Scientist: A lone tyrosine stands out among the leucines, alanines and charged residues of this largely helical site. The target is a Pseudomonas short-chain dehydrogenase, possibly just one domain, and the binder is a 70-residue, two-helix minibinder.

Target: MPDMIPLTTLSQPHEDVLYVNLQAPVDHLMGTAERRLESLSVLLRLLEDSADEMPMPLGVARLSASLAPLLEEARQLYELAERKARQVQAGA

Starting binder: MSIEEAFREIRRLLRKITRDYDRVKELRKEARDADDDDDKEDIIKEIIDILRDALKYFKELRKVLKELLD

Colleague: That tyrosine is the target's Y78. Every structure and binding outcome we discuss is computed, not measured.

Scientist: Weaker or stronger: the binder with F7Q?

Colleague: Much weaker, by prediction. In the binder's first helix, F7 lies against the target's E82, A85, R86 and Q89. With glutamine, the binder has no reliable placement. The ring probably covers the alanine and the neighboring side-chain carbons better than a polar amide can.

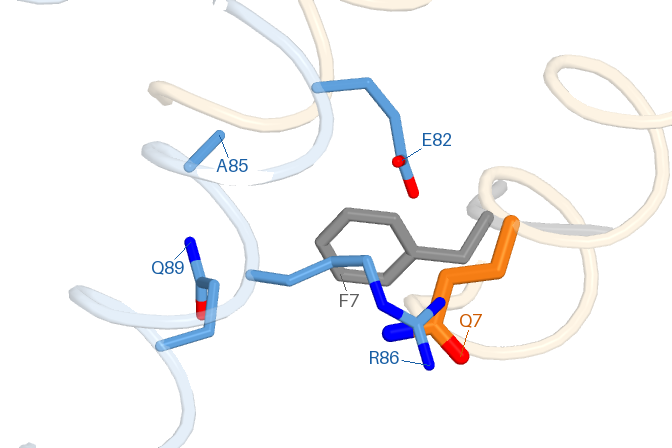
F7Q beside the target's E82, A85, R86 and Q89, with the old side chain gray, the new one orange and target residues blue. These views use one predicted model apiece and draw its polar contacts as dashes; only those that persist from model to model count as bonds in the text.

Scientist: True or false: R11P+L69W strengthens binding to the target.

Colleague: False; predicted binding gets far weaker, and the docking becomes uncertain. The binder's R11 sits near the target's like-charged R86, while L69, ending the second helix, touches the target's V26. Proline could disrupt the first helix, or tryptophan could crowd that tip.

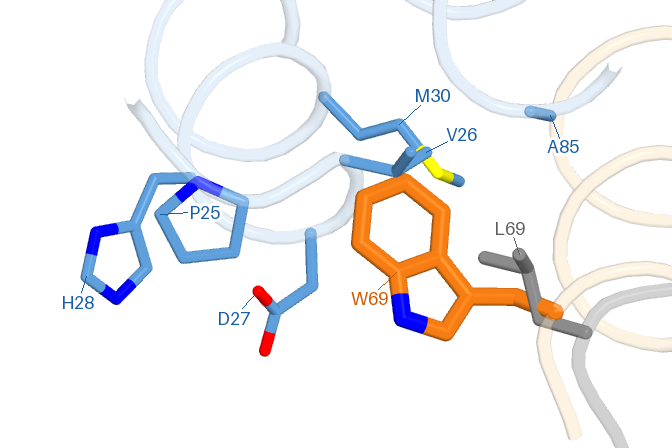
L69W, overlaid on the parent's pose, near the target's V26, D27, M30 and A85.

Scientist: Might you tell me whether L61V makes this a weaker binder?

Colleague: Yes, a far weaker one in the prediction. Valine still meets the target's Y78, as leucine does, but the binder's A54 loses the target's L71. New salt bridges, from binder R11 and R62 to target E82 and E34, don't compensate. Perhaps the shorter, beta-branched valine fits the ring and the helix less well.

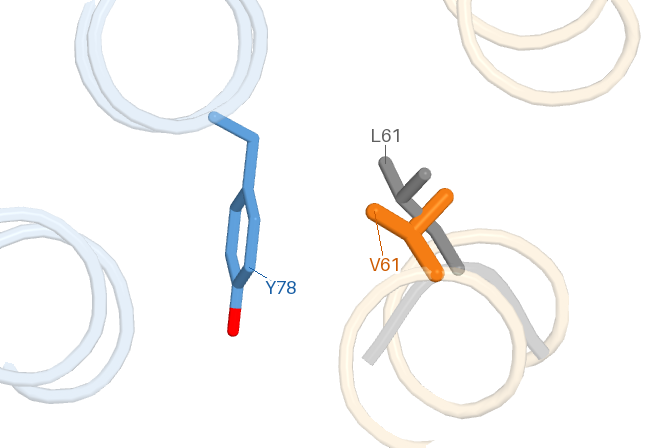
L61V beside the target's Y78.

Scientist: If you tried E41K, what outcome would you anticipate?

Colleague: A predicted improvement. E41, in the binder's second helix, has no lasting target contact. Lysine reaches M56 in a target loop, and the binder's I48 gains the target's E48. The lysine's long carbon chain plausibly suits methionine, and its charge may suit this acidic target. The E41K variant becomes the parent sequence.

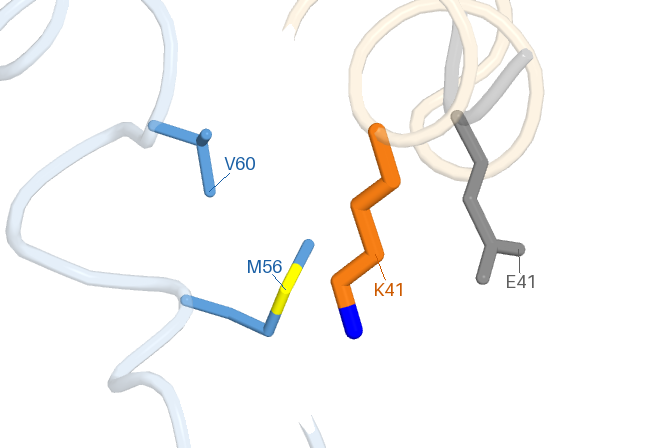
E41K near the target's M56 and V60.

Scientist: Weaker or stronger: the binder with T18W+L61M?

Colleague: Far weaker, the prediction says. Tryptophan rests against the target's R75, which threonine only grazes, and methionine keeps leucine's contact with Y78. Those contacts don't explain the drop, and either mutation could be responsible.

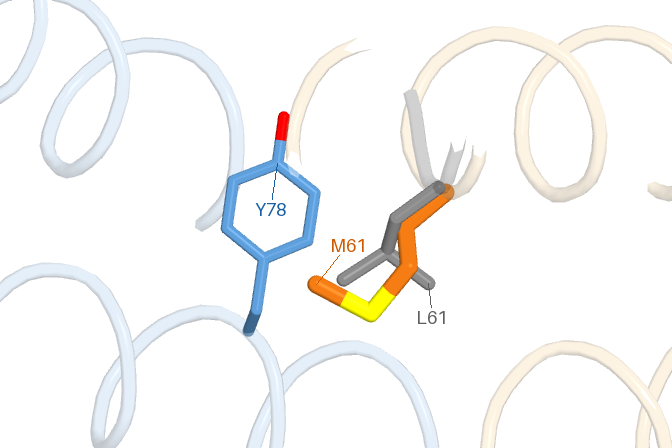
L61M beside the target's Y78.

Scientist: True or false: R52Q+L69I strengthens binding.

Colleague: False; modelled binding falls sharply. The binder's R52 forms a salt bridge with the target's E48, which glutamine reduces to a hydrogen bond. Isoleucine keeps the target's V26 and adds D27. Losing the charge pair is a plausible cost, though the change of shape at 69 may matter too.

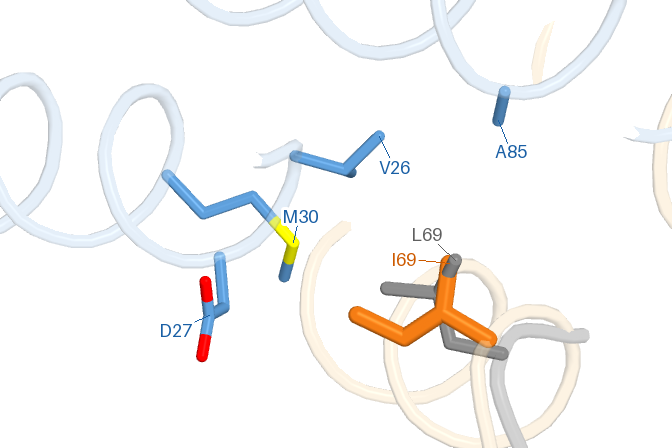
L69I among the target's V26, D27, M30 and A85.

Scientist: I wonder whether L14Q+L61A makes this a weaker binder.

Colleague: Yes, much weaker as computed, with no dependable binding arrangement. In the parent sequence, L14 touches the target's Y78 and E79, and L61 also meets Y78. Making one polar and the other small probably strips the tyrosine of nonpolar cover from both helices.

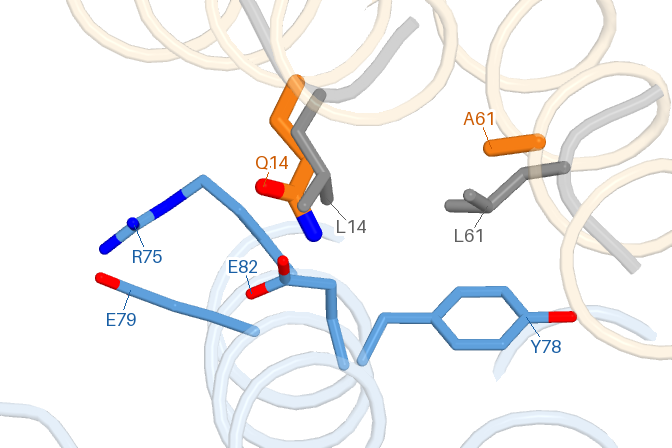
L14Q+L61A near the target's R75, Y78, E79 and E82.

Scientist: What would you anticipate from I3R+L14R?

Colleague: A predicted decline. The binder's R3 keeps isoleucine's contact with the target's Q89 and adds a hydrogen bond. R14 forms salt bridges with the target's E79 and E82 but gives up Y78, which the binder's R62 now touches. The binder's K66 also loses M30. The new polar links may not repay the lost nonpolar contact, though neither mutation is isolated.

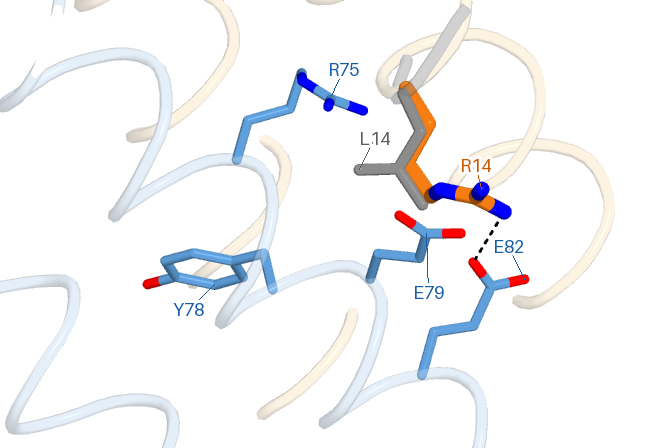
L14R among the target's R75, Y78, E79 and E82.

Scientist: Weaker or stronger: the binder with F7V+R28K?

Colleague: Much weaker in the model, and no trustworthy pose emerges. Lysine keeps the charge of R28, which lies against the target's A65 and A68, whereas valine removes the ring beside A85 and R86. Given F7Q, I suspect the missing ring, but the pair can't settle that.

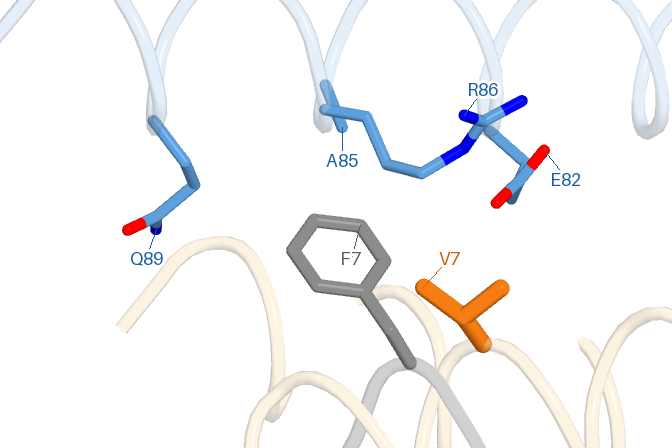
F7V near the target's E82, A85, R86 and Q89.

Scientist: True or false: K56R strengthens binding.

Colleague: False; predicted binding is essentially unchanged. Neither residue at this second-helix position holds a contact with the target, and the charge is the same. The parent sequence keeps K56.

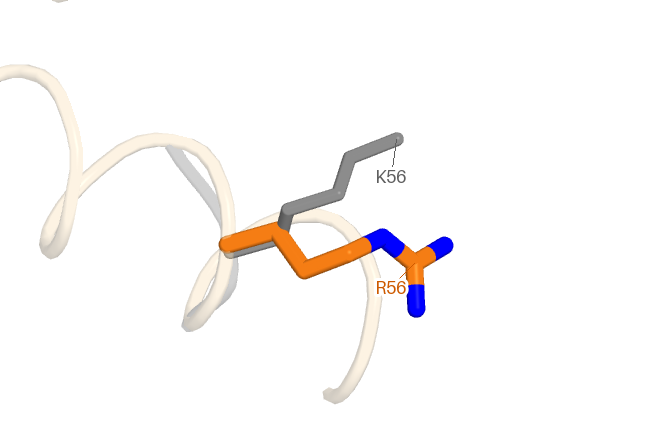
K56R, with no target residue close enough to draw.

Scientist: Could you tell me whether F7I makes this a weaker binder?

Colleague: Yes, far weaker by prediction. Isoleucine retains the target's R86 but loses E82, A85 and Q89, and the binder's I3 loses Q89 too. Binder R62 and L65 gain Y78 and A81 without making up the difference. Being hydrophobic is apparently not enough at position 7; the broad ring seems to count.

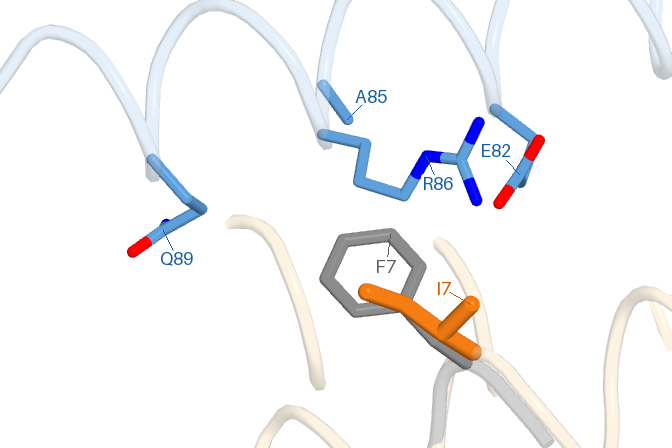
F7I beside the target's E82, A85, R86 and Q89.

Scientist: If you tried Y21K+R28S, what would you expect?

Colleague: An improvement in predicted binding. Lysine keeps tyrosine's contacts with the target's L71 and E72, adds A68, and forms a salt bridge with E72. Serine leaves arginine's partners, A65 and A68, and hydrogen-bonds to the backbone of the target's S64. Between them, binder V24 gains L67 and L71 and K25 gains A68, although L55 loses S41 and F58 loses L71. Slimmer side chains may let the first helix settle closer. The credit belongs to the pair, and both join E41K in the parent sequence.

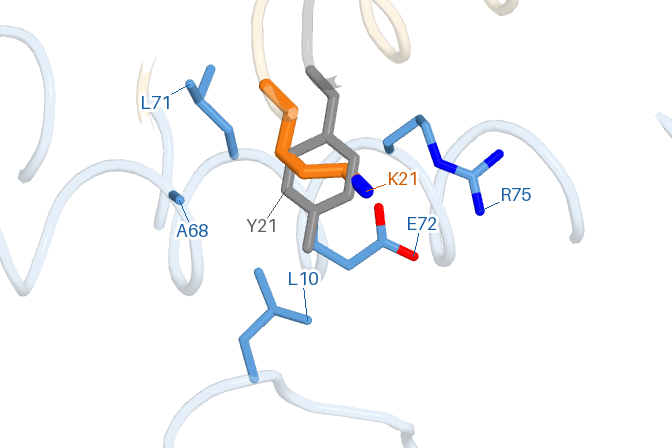
Y21K among the target's L10, A68, L71, E72 and R75.

Scientist: Weaker or stronger: the binder with T18A+A31L?

Colleague: Neither, as modelled. Alanine at 18 only brushes the target's R75, as threonine does. Leucine at 31 makes fuller contact with the target's A61, but this patch may be too peripheral to matter. Neither mutation is kept.

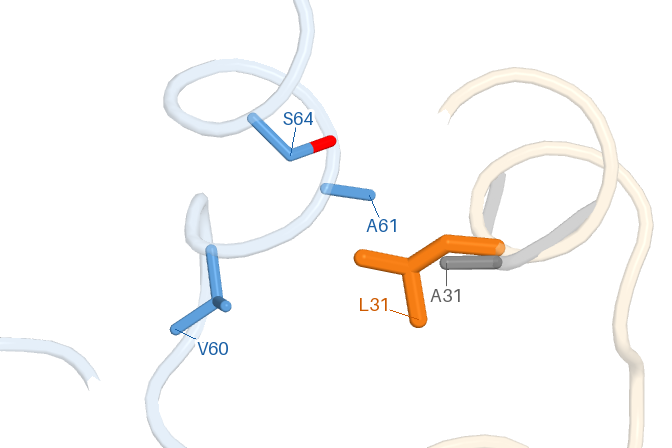
A31L near the target's V60, A61 and S64.

Scientist: True or false: A31L+K40S strengthens binding.

Colleague: False; computed binding stays about level. Leucine now reaches the target's V60 and A61, but serine largely gives up K40's contact with the target's M56, and the binder's K45 loses A51. Gains and losses may cancel, or all be minor. The parent sequence stands.

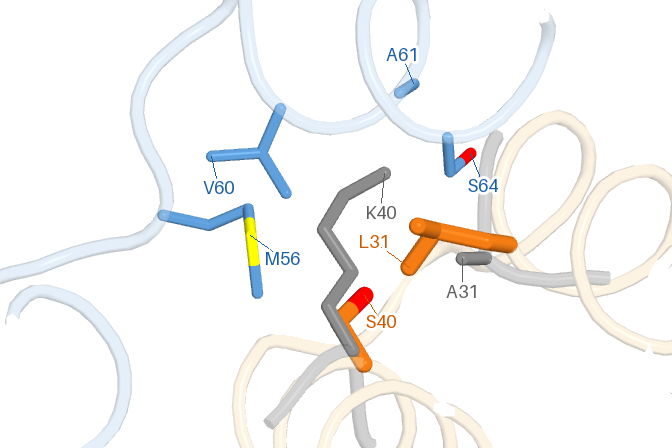
A31L+K40S near the target's M56, V60, A61 and S64.

Scientist: I was wondering whether R11N+I44L weakens this binder.

Colleague: Not weaker, just equivalent in the prediction. Asparagine gives up R11's salt bridge with the target's E82 but also removes a positive charge near R86, perhaps an even trade. Leucine at 44 keeps the target's V60 and loses L47. Elsewhere, binder V24 loses L67 and L71 while A31 gains V60. Neither mutation is carried forward.

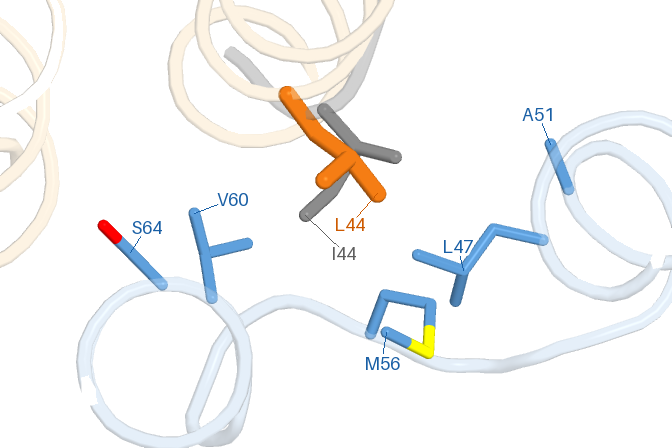
I44L among the target's L47, A51, M56, V60 and S64.

Scientist: What outcome would you anticipate for K21Y+F58E?

Colleague: A steep predicted decline, with the binder in a different pose. In the parent sequence, F58 nestles among the target's L37, A74, R75 and Y78; glutamate ends up by L67, A68 and L71. The restored tyrosine leaves lysine's partners, including E72, for the target's L37, L40, S41 and L44. Earlier parents accommodate Y21, so I suspect the charge introduced into a mostly nonpolar pocket, though F58E isn't isolated.

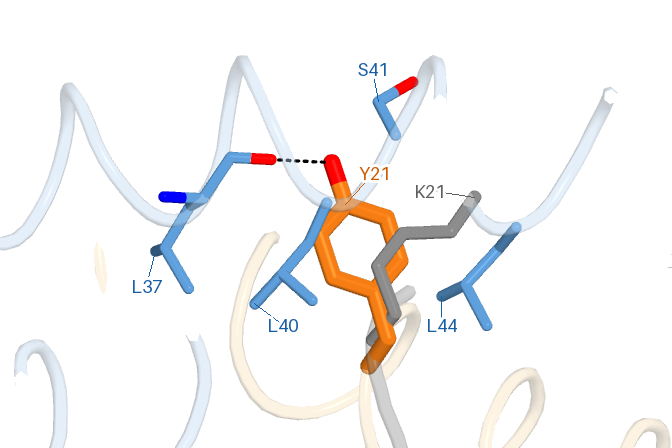
K21Y near the target's L37, L40, S41 and L44, with the old binder overlaid on the new pose.

Scientist: Weaker or stronger: the binder with R11W+K25L?

Colleague: Neither, by prediction. Tryptophan replaces the salt bridge to the target's E82 with a hydrogen bond and also lies against E79. Leucine keeps K25's contacts with the target's L10 and A68, suggesting that they need only a carbon chain. Binder F58 regains L71 while V24 loses it. The parent sequence is unchanged.

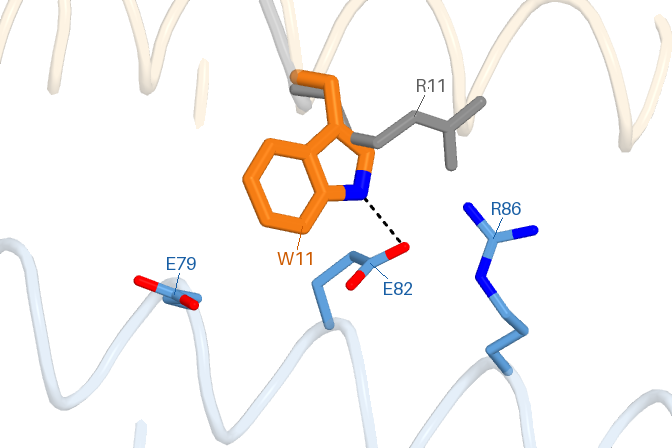
R11W beside the target's E79, E82 and R86.

Scientist: True or false: D70S strengthens binding.

Colleague: False; expected binding is essentially the same. This is the binder's terminal residue, and neither aspartate nor serine steadily touches the target, so D70 stays.

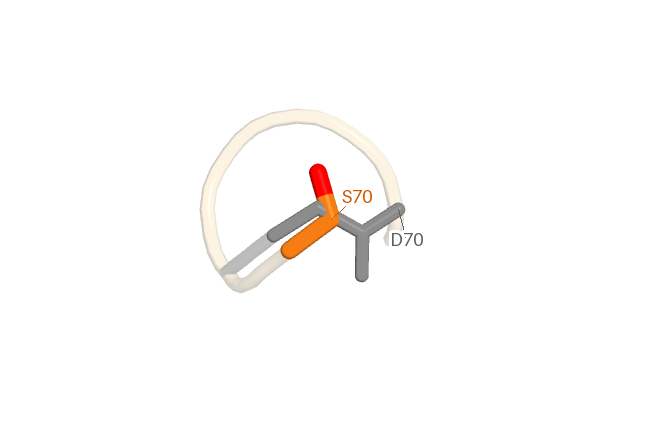
D70S, with no target residue near enough to draw.

Scientist: Which candidate comes out best overall?

Colleague: The one with Y21K+R28S+E41K, predicted to bind far better than the starting binder, with a confidently modelled interface.

Final binder: MSIEEAFREIRRLLRKITRDKDRVKELSKEARDADDDDDKKDIIKEIIDILRDALKYFKELRKVLKELLD

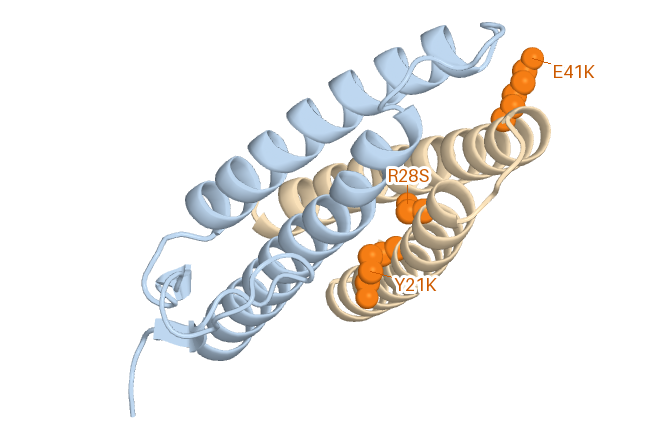
The final complex, with the target pale blue, the binder pale orange and side chains that differ from the start as orange spheres.

Scientist: So what does this target want from a binder?

Colleague: The predictions favor nonpolar anchors on both helices. Binder position 7 wants a broad ring against the target's A85 and R86, and position 61 prefers leucine against Y78. On the less direct evidence of paired mutations, they also favor F58 in the pocket beside that tyrosine, L14 nearby, L69 against the target's V26 and R52 opposite the target's E48.

Around those anchors, they favor lysine at 41, reaching the target's M56, and lysine at 21 together with serine at 28, engaging the target's E72 and S64. Binder positions 31, 56 and 70 tolerate the mutations tried, as does 11, apart from the candidate containing proline.

The predictions argue against shrinking the anchors or making them polar, and probably against proline within a helix. An extra salt bridge is no sign of progress if it comes at the expense of a close nonpolar fit.